The target is the endoribonuclease YbeY from Leptolinea.

Target sequence: MTLSCIRHIAKSSLSTTQTDGDVSIIFTNNTEIHNLNRDFRDVDAPTDVLSFPSDEVDPDSGVRYLGDIVISVEKAATQAKIAGKPLFDEISMLIVHGCLHLAGFDHSSDEQRDEMKKLQESILANLGIKNYSWPEEI

Starting minibinder sequence: MPRRVVFIIDPEEIGGIYRFRVFFFRDRDRDVELSLTILIPADSGAESFRDAIREVRRLVREYLLR

This is the structural model for those sequences.
């Protein structure tokens, strides 16, 4: 997966949701995301993706910082192998999912979950990606 | 001007030091890819990692806005 692809996927997700601002995508491992999941979510286990929304606005530029998306490449690789799909498709799905969280979507209720899932599937389809799985995050 | 700078960060911890490889693109120039390597001392725990990410973002933002 190239840096241009990662950028394109993120920008497509934010553009589709009409969301403006800067985002960081962090590719890490199971150990580091486990620490984050434990300390931030009180879950003592690794996960595939965590999203950290932000209300920060850069006072000099007025640009909103949307937040961080933290992805365990190690967990994503395991999940892609089990599902029999390319790692590219799994990572792409996690990026879209994280961007939707930063754009203000969540999946606390069945209705919110259905809406977010449909939007995620639409974005991935427009990118030519056949990734219709749902992330493991709580 | 809409701004959607995507920071792509590849962290590694080596002997109590975080090494962050940071890649980003300027929205006005689609073909310009920039990269930085930043070393930050790591304390134990997730707070140290999050603090390091904030410092990386601060340094990159200062570089972009000069």
């Amino acid at each position: 997966m190239t840096l241009s692809c990662i950028r394109h996927i993120a920008k497509s997700s934010l553009s589709t949701t009409q969301t403006d601002g800067d985002v960081s995508i962090i590719f890490t491992n199971n150990t580091e995301i486990h620490n984050l999941n434990r300390d931030f979510r009180d879950v003592d286990a690794p996960t595939d993706v965590l999203s950290f929304p932000s209300d920060e606005v850069d006072p000099d530029s007025g640009v909103r910082y949307l937040g961080d998306i933290v992805i365990s490449v190690e967990k994503a690789a395991t999940q892609a192998k089990i599902a029999g799909k390319p790692l590219f498709d799994e990572i792409s799905m996690l990026i879209v999912h994280g961007c939707l969280h930063l754009a203000g979507f969540d999946h606390s209720s069945d209705e919110q979950r259905d809406e977010m899932k449909k939007l995620q599937e639409s974005i991935l389809a427009n990118l030519g990606i056949k990734n219709y799985s749902w992330p493991e995050e709580i | 001007m809409p701004r959607r700078v995507v920071f792509i960060i590849d962290p590694e911890e080596i002997g109590g030091i975080y090494r962050f490889r940071v890649f980003f693109f300027r929205d006005r120039d689609r073909d310009v890819e920039l990269s930085l390597t930043i070393l930050i001392p790591a304390d134990s725990g997730a707070e140290s990692f999050r603090d390091a990410i904030r410092e990386v973002r601060r340094l990159v933002r200062e570089y972009l806005l000069r």

All structures and binding effects described here come from computation, and none has been tested by experiment.

What does Arg3Asn + Arg4Leu do to the starting design, our first reference? In a binder loop, Arg3 only grazes the target around Asp20 and Asp22, while Arg4 rests against target Leu14 and hydrogen-bonds to the Thr19 backbone.

Prediction: The pair is predicted to diminish binding, and the design has no dependable pose. Removing positive charge beside an acidic patch may be responsible, though the two changes cannot be separated.

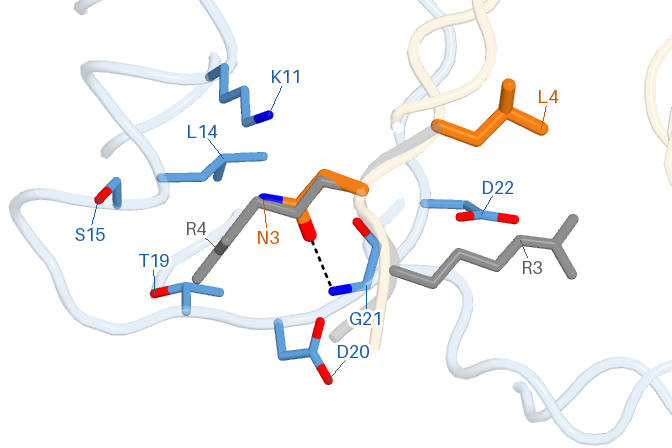
Arg3Asn + Arg4Leu near target Leu14, Thr19, Asp20 and Asp22, with old side chains gray, new ones orange and target residues blue. These views use one predicted model apiece and draw its polar contacts as dashes; the text goes by what most predictions agree on, which may be fewer bonds.

How does Arg61Glu fare? Arg61, on the binder's helix, forms a salt bridge with target Asp58.

Prediction: This change is computed to be strongly unfavorable, and its placement on the target is uncertain. Glutamate cannot keep the salt bridge and would probably be repelled by the aspartate.

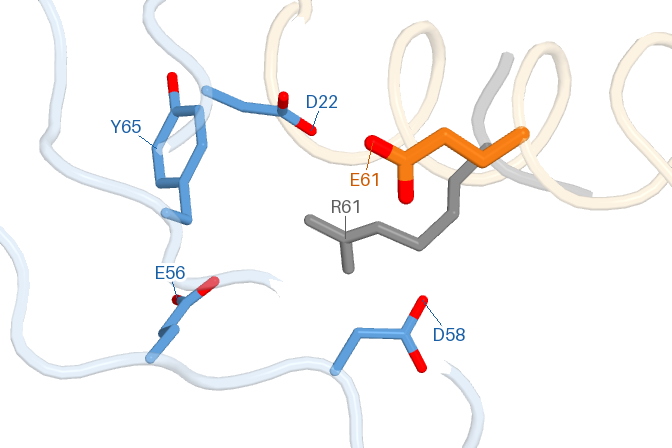
Arg61Glu with target Glu56, Asp58 and Tyr65.

What follows from Ile9Tyr? Ile9, in the binder's first strand, lies against target Ile26 and pairs its backbone with Phe27.

Prediction: The substitution is predicted to diminish binding sharply, leaving no reliable pose. Isoleucine suits both a strand and a hydrophobic neighbor, and the larger tyrosine may fit this space poorly.

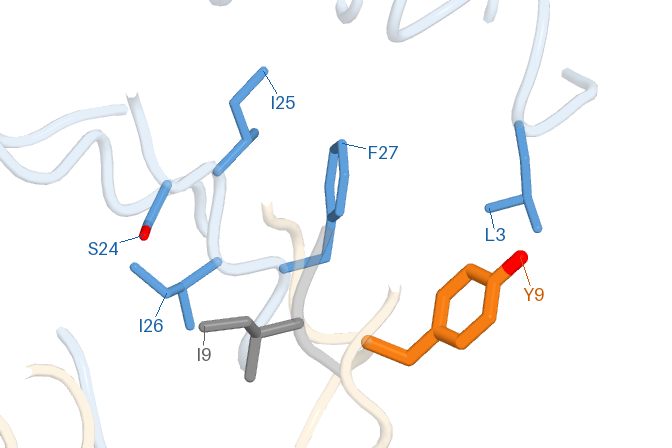
Ile9Tyr, laid onto the reference pose, with target Ile25, Ile26 and Phe27.

What is the effect of Arg57Lys? The binder's helical Arg57 makes a salt bridge with target Glu56 and leans on Tyr65.

Prediction: Although the charge is preserved, the change is computed to be highly unfavorable, with no clear binding arrangement. Arginine's longer reach and flat guanidinium group may be needed to engage the carboxylate and the aromatic ring together.

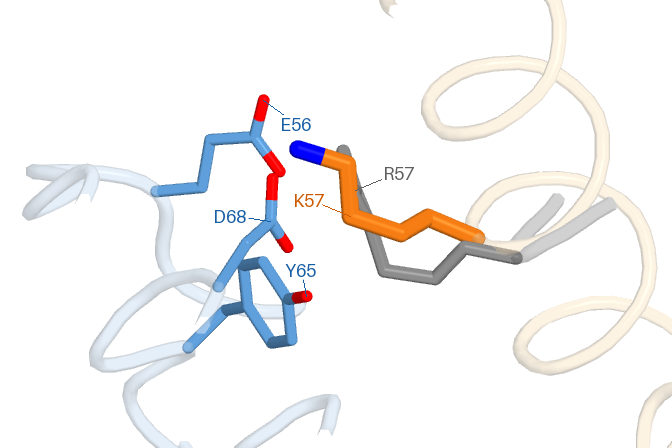
Arg57Lys with target Glu56, Tyr65 and Asp68.

How does the design respond to Phe7Gln + Phe49Ala? Binder Phe7 covers target Ser24 and shares a backbone hydrogen bond with Ile25. Phe49, on the binder's helix, contacts target Glu32 and Leu36.

Prediction: Together they are predicted to diminish binding greatly, and the complex cannot be modeled with confidence. Losing hydrophobic surface from both strand and helix is a plausible cause, with each change's share unknown.

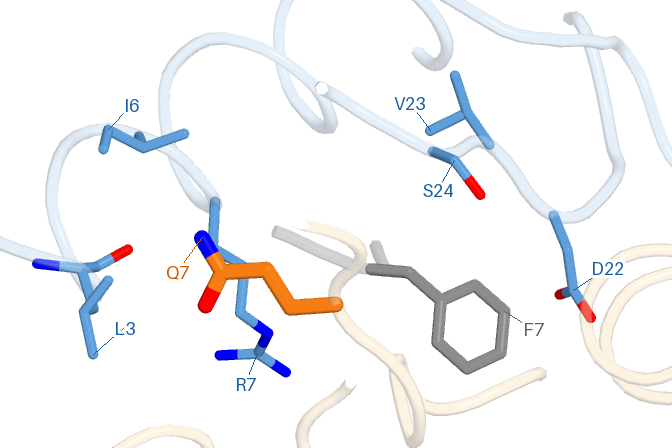
Phe7Gln, laid onto the reference pose, with target Asp22, Val23 and Ser24.

What happens with Arg3Asp alone? Binder Arg3 makes only glancing contact with target Asp20, Gly21, Asp22, Ser61 and Val63.

Prediction: The change is computed to be about neutral and is not kept. Asp3 finds no lasting contact with the target. Tolerance of a reversed charge suggests that this side chain contributes little to the starting interface.

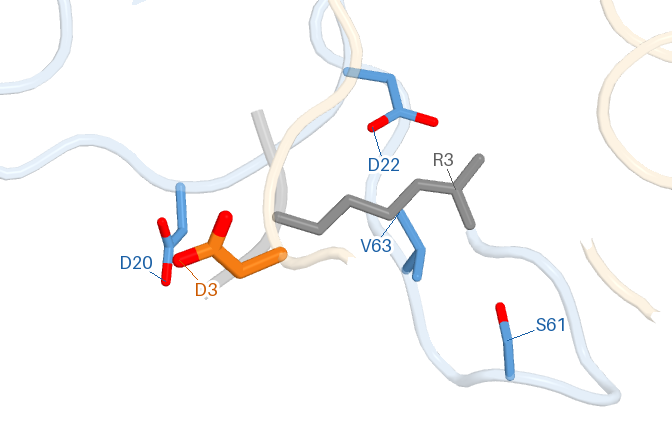
Arg3Asp with target Asp20, Asp22, Ser61 and Val63.

Where does Phe49Leu lead? The binder's phenylalanine ring sits against Glu32 and Leu36 on a target helix.

Prediction: Leucine is predicted to diminish binding, and the pose becomes doubtful. It is still hydrophobic, but perhaps lacks the breadth to cover the same surface.

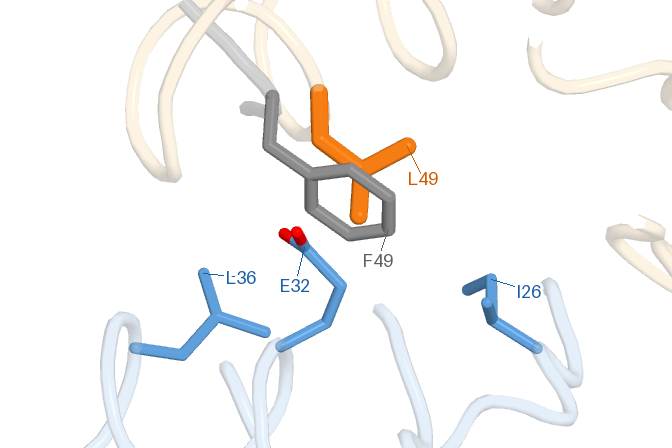
Phe49Leu with target Ile26, Glu32 and Leu36.

What comes of Arg4Leu + Arg57Ser? Binder Arg4 touches target Leu14 and the Thr19 backbone, while binder Arg57 engages Glu56 and Tyr65.

Prediction: The combination is computed to be very unfavorable, and no trustworthy pose emerges. Serine is too short and uncharged to replace arginine's interactions. Since even lysine is costly at position 57, that change could account for the result, though Leu4 may contribute.

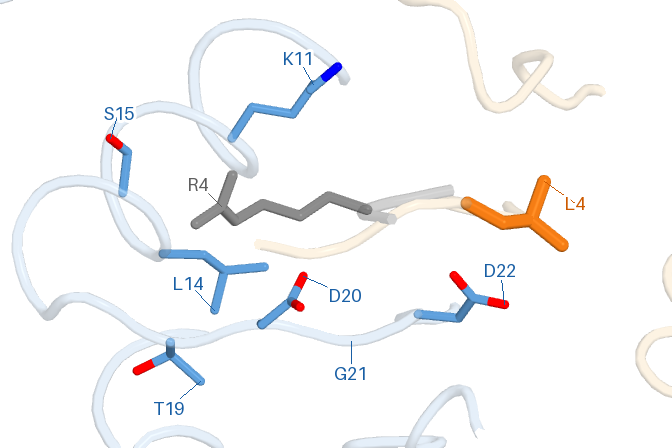
Arg4Leu, laid onto the reference pose, with target Leu14, Ser15, Thr19 and Asp20.

What does Ile53Ser bring? From the binder's helix, Ile53 meets target Ile26, which binder Ile9 also touches.

Prediction: Serine is predicted to diminish binding severely, with the binder's position left unresolved. A small polar side chain probably leaves a gap in the hydrophobic cluster around target Ile26.

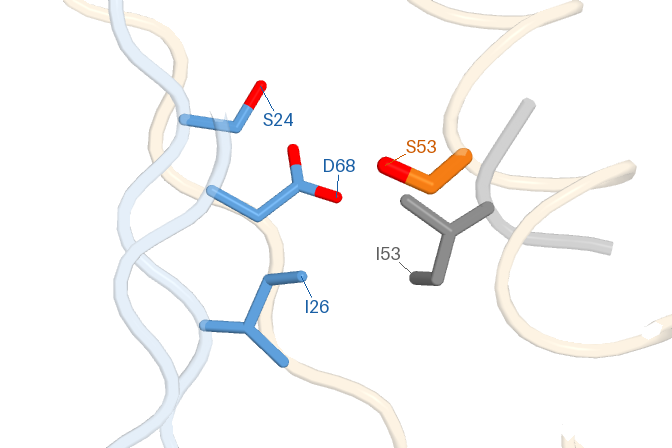
Ile53Ser with target Ser24, Ile26 and Asp68.

How do Arg3Glu + Phe49Leu behave together? Binder Arg3 skims the target's acidic loop, and binder Phe49 contacts Glu32 and Leu36.

Prediction: This design is computed to be strongly unfavorable and lacks a convincing pose. The loss exceeds that of Phe49Leu alone, so Glu3 appears to add a cost here. Simple charge repulsion is an incomplete explanation, because Asp3 on its own is tolerated.

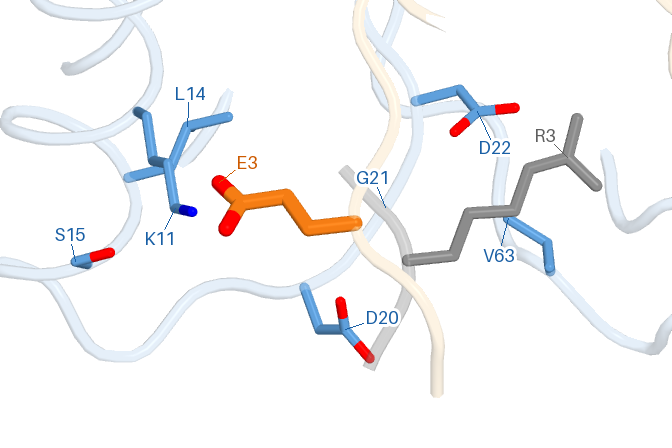
Arg3Glu with target Asp20, Gly21, Asp22 and Val63.

What about Arg61Ile? The binder's arginine pairs with the carboxylate of target Asp58.

Prediction: Isoleucine is predicted to diminish binding markedly, and no pose is well supported. A neutral replacement is costly just as an acidic one is, which points to the lost salt bridge as the shared cause.

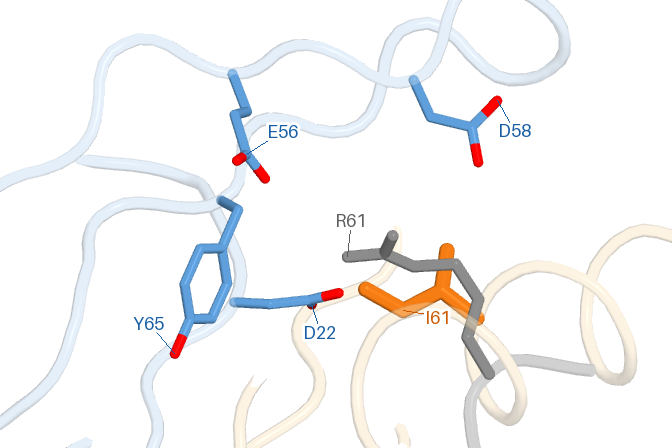
Arg61Ile with target Glu56, Asp58 and Tyr65.

What results from Phe23Leu? Phe23, in the binder's second strand, presses against target Leu3.

Prediction: The swap is computed to be highly unfavorable, leaving the docking ambiguous. The ring may cover target Leu3 or support the binder's own sheet better than leucine can, although this modest contact hardly explains so large an effect.

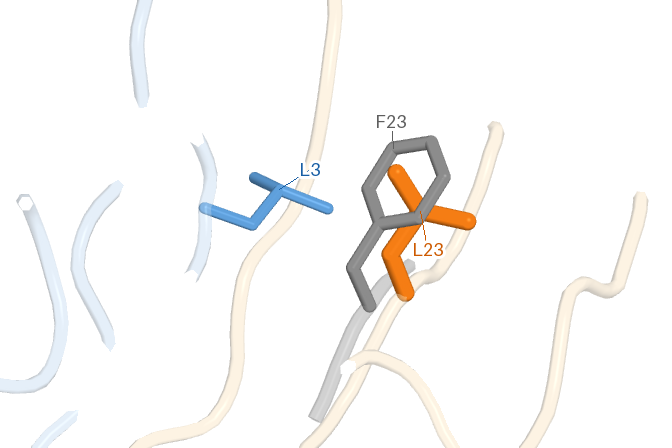
Phe23Leu with target Leu3.

What does Val5Arg do? In the binder's first strand, Val5 lies against target Asp22, hydrogen-bonds to it through the backbone, and pairs with the Val23 backbone.

Prediction: Arginine is predicted to boost binding, and this design becomes the reference. Arg5 preserves the same contacts, while neighboring binder Arg4 gains packing against target Ser15 and a salt bridge with Asp20. Extra positive charge probably suits this acidic stretch, even though Arg5 forms no salt bridge itself.

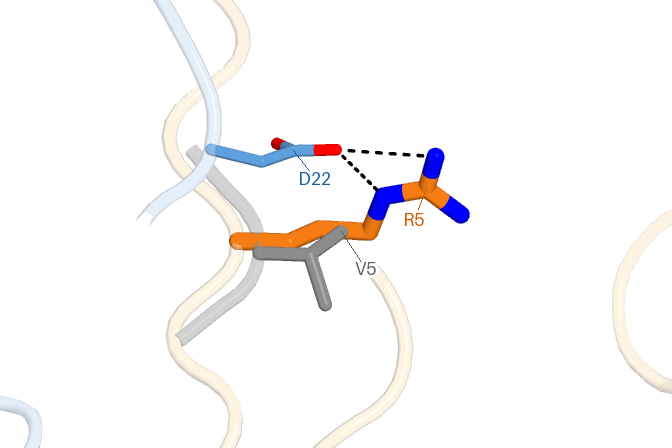
Val5Arg with target Asp22.

How does Arg4Met + Asp29Glu compare with the new reference? Binder Arg4 now lies along target Lys11, Leu14 and Ser15, hydrogen-bonds to the Thr19 backbone and forms a salt bridge with Asp20. Asp29, in a binder loop, just brushes target Arg7 and Lys11.

Prediction: Binding is predicted to stay much the same, and neither change is kept. Met4 nestles against target Ala10, Lys11 and Leu14, Glu29 makes no persistent contact, and binder Arg3 loses its backbone bond to target Gly21. Hydrophobic packing by methionine may offset the missing polar interactions.

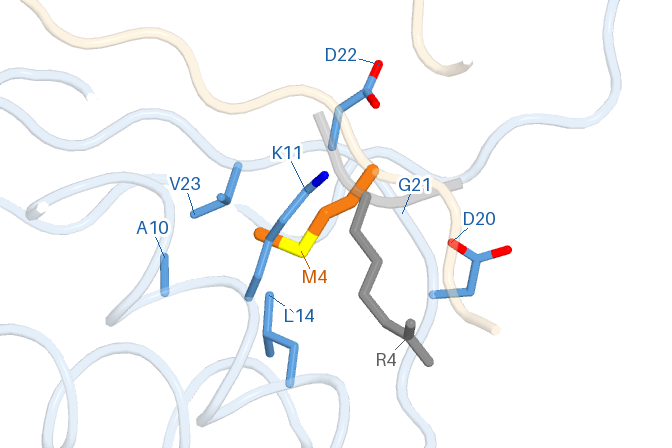
Arg4Met with target Ala10, Lys11, Leu14 and Asp20.

What is the outcome of Ile9Val + Tyr18Leu? Binder Ile9 contacts target Ile26 and bonds to the backbones of Ile25 and Phe27. Tyr18, in the binder's second strand, scarcely reaches target Glu32.

Prediction: These changes are computed to be very unfavorable, with no credible pose. Valine might leave a small cavity beside target Ile26, but losing Tyr18 could also disturb the binder's fold.

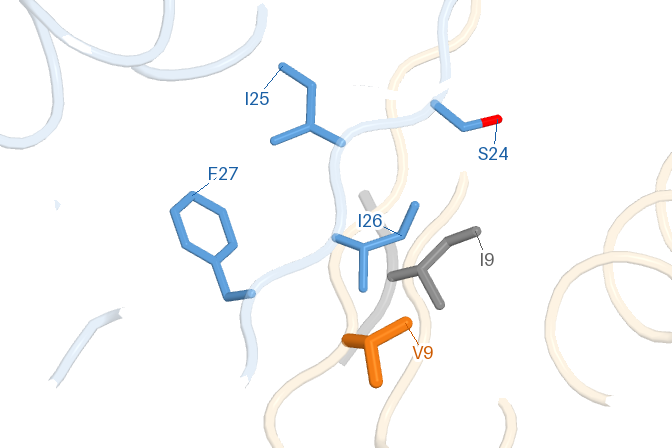
Ile9Val with target Ile25, Ile26 and Phe27.

How does Ile9Met + Arg28Pro turn out? Binder Ile9 sits within the strand pairing beside target Ile26, and the backbone of binder loop residue Arg28 hydrogen-bonds to target Arg7.

Prediction: The pair is predicted to diminish binding steeply, and the modeled placement is unreliable. Methionine lacks isoleucine's strand-favoring branched shape, while proline could distort the loop. Either or both may be responsible.

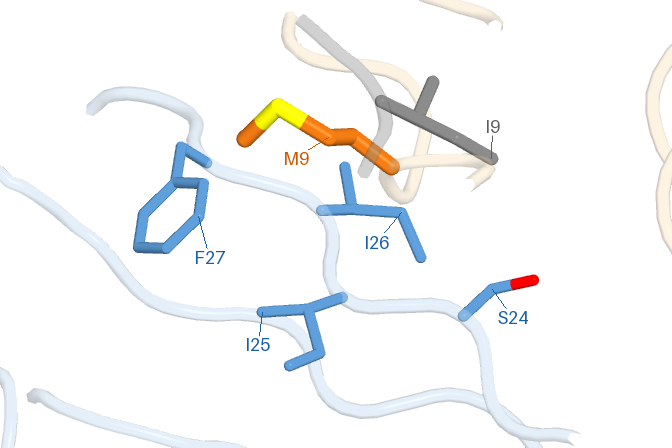
Ile9Met, laid onto the reference pose, with target Ile25, Ile26 and Phe27.

What happens with Pro11Ala? Pro11 lies farther along the binder's first strand, against target Ile26.

Prediction: Alanine is computed to be favorable and is carried forward with Arg5 in the new reference. Its backbone hydrogen-bonds to the backbone of target Phe27 and to Thr28. Proline has no amide hydrogen to donate, so replacing it probably lets the strand pairing extend. Elsewhere, binder Arg54 gains a salt bridge with target Glu56, while binder Arg50 loses one with Asp68.

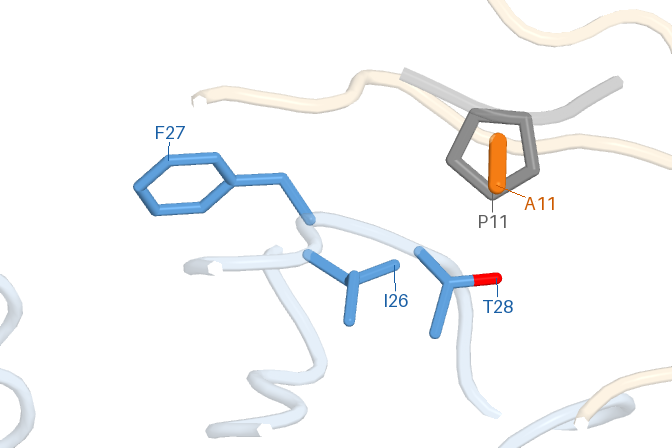
Pro11Ala with target Ile26, Phe27 and Thr28.

What do Phe7Leu + Glu13Arg do? Binder Phe7 covers target Ser24 and pairs with the Val23 and Ile25 backbones. Binder Glu13, on the same strand, sits near the like charge of target Glu32.

Prediction: The combination is predicted to boost binding greatly, and both changes are kept. Leu7 retains the earlier contacts, and Arg13 settles against target Glu32. Binder Arg50 regains its salt bridge with target Asp68, while Arg54 loses its bridge to Glu56 and Phe49 its contact with Glu32. Relief of charge repulsion is a plausible reason for the gain, but neither change is examined alone.

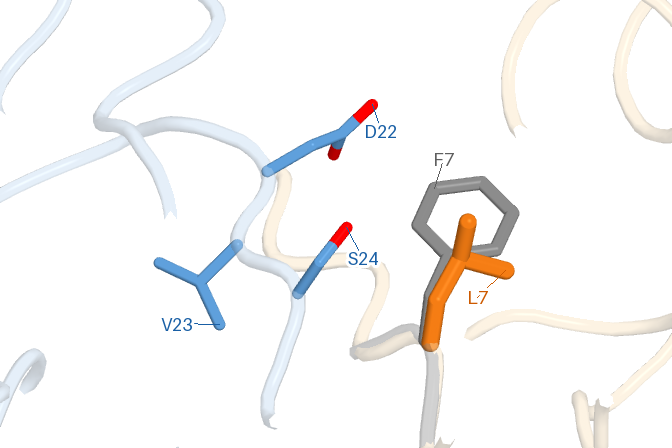
Phe7Leu with target Asp22, Val23 and Ser24.

The best design overall carries Val5Arg + Phe7Leu + Pro11Ala + Glu13Arg. It has a confidently modeled interface and is predicted to bind far better than the starting design.

Final sequence: MPRRRVLIIDAERIGGIYRFRVFFFRDRDRDVELSLTILIPADSGAESFRDAIREVRRLVREYLLR

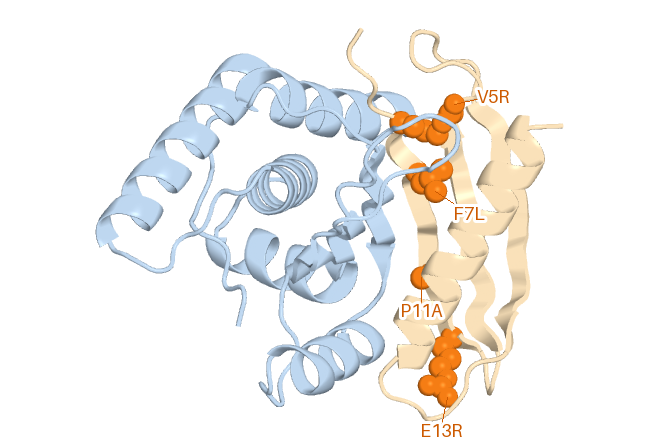
The final complex, with the target pale blue, the binder pale orange and side chains that differ from the start shown as orange spheres.

For this target, the predictions favor a binder strand that pairs with the backbone from Val23 to Phe27, with alanine rather than proline at binder position 11. They also favor hydrophobic coverage: binder Ile9 and Ile53 against target Ile26, the ring of Phe49 against Ile26 and Leu36, and that of Phe23 against Leu3. Leucine serves at binder position 7, at least alongside Arg13.

Around these contacts, the target's acidic patches appear to prefer arginine, at binder position 5 near Asp22, 57 near Glu56, 61 near Asp58, and probably 13 near Glu32. Binder positions 3 and 4 seem more forgiving, though only for some replacements. The predictions argue against shrinking the hydrophobic side chains at 23, 49 and 53, replacing Ile9, giving up the charge at 61, or treating lysine as equivalent to arginine at 57.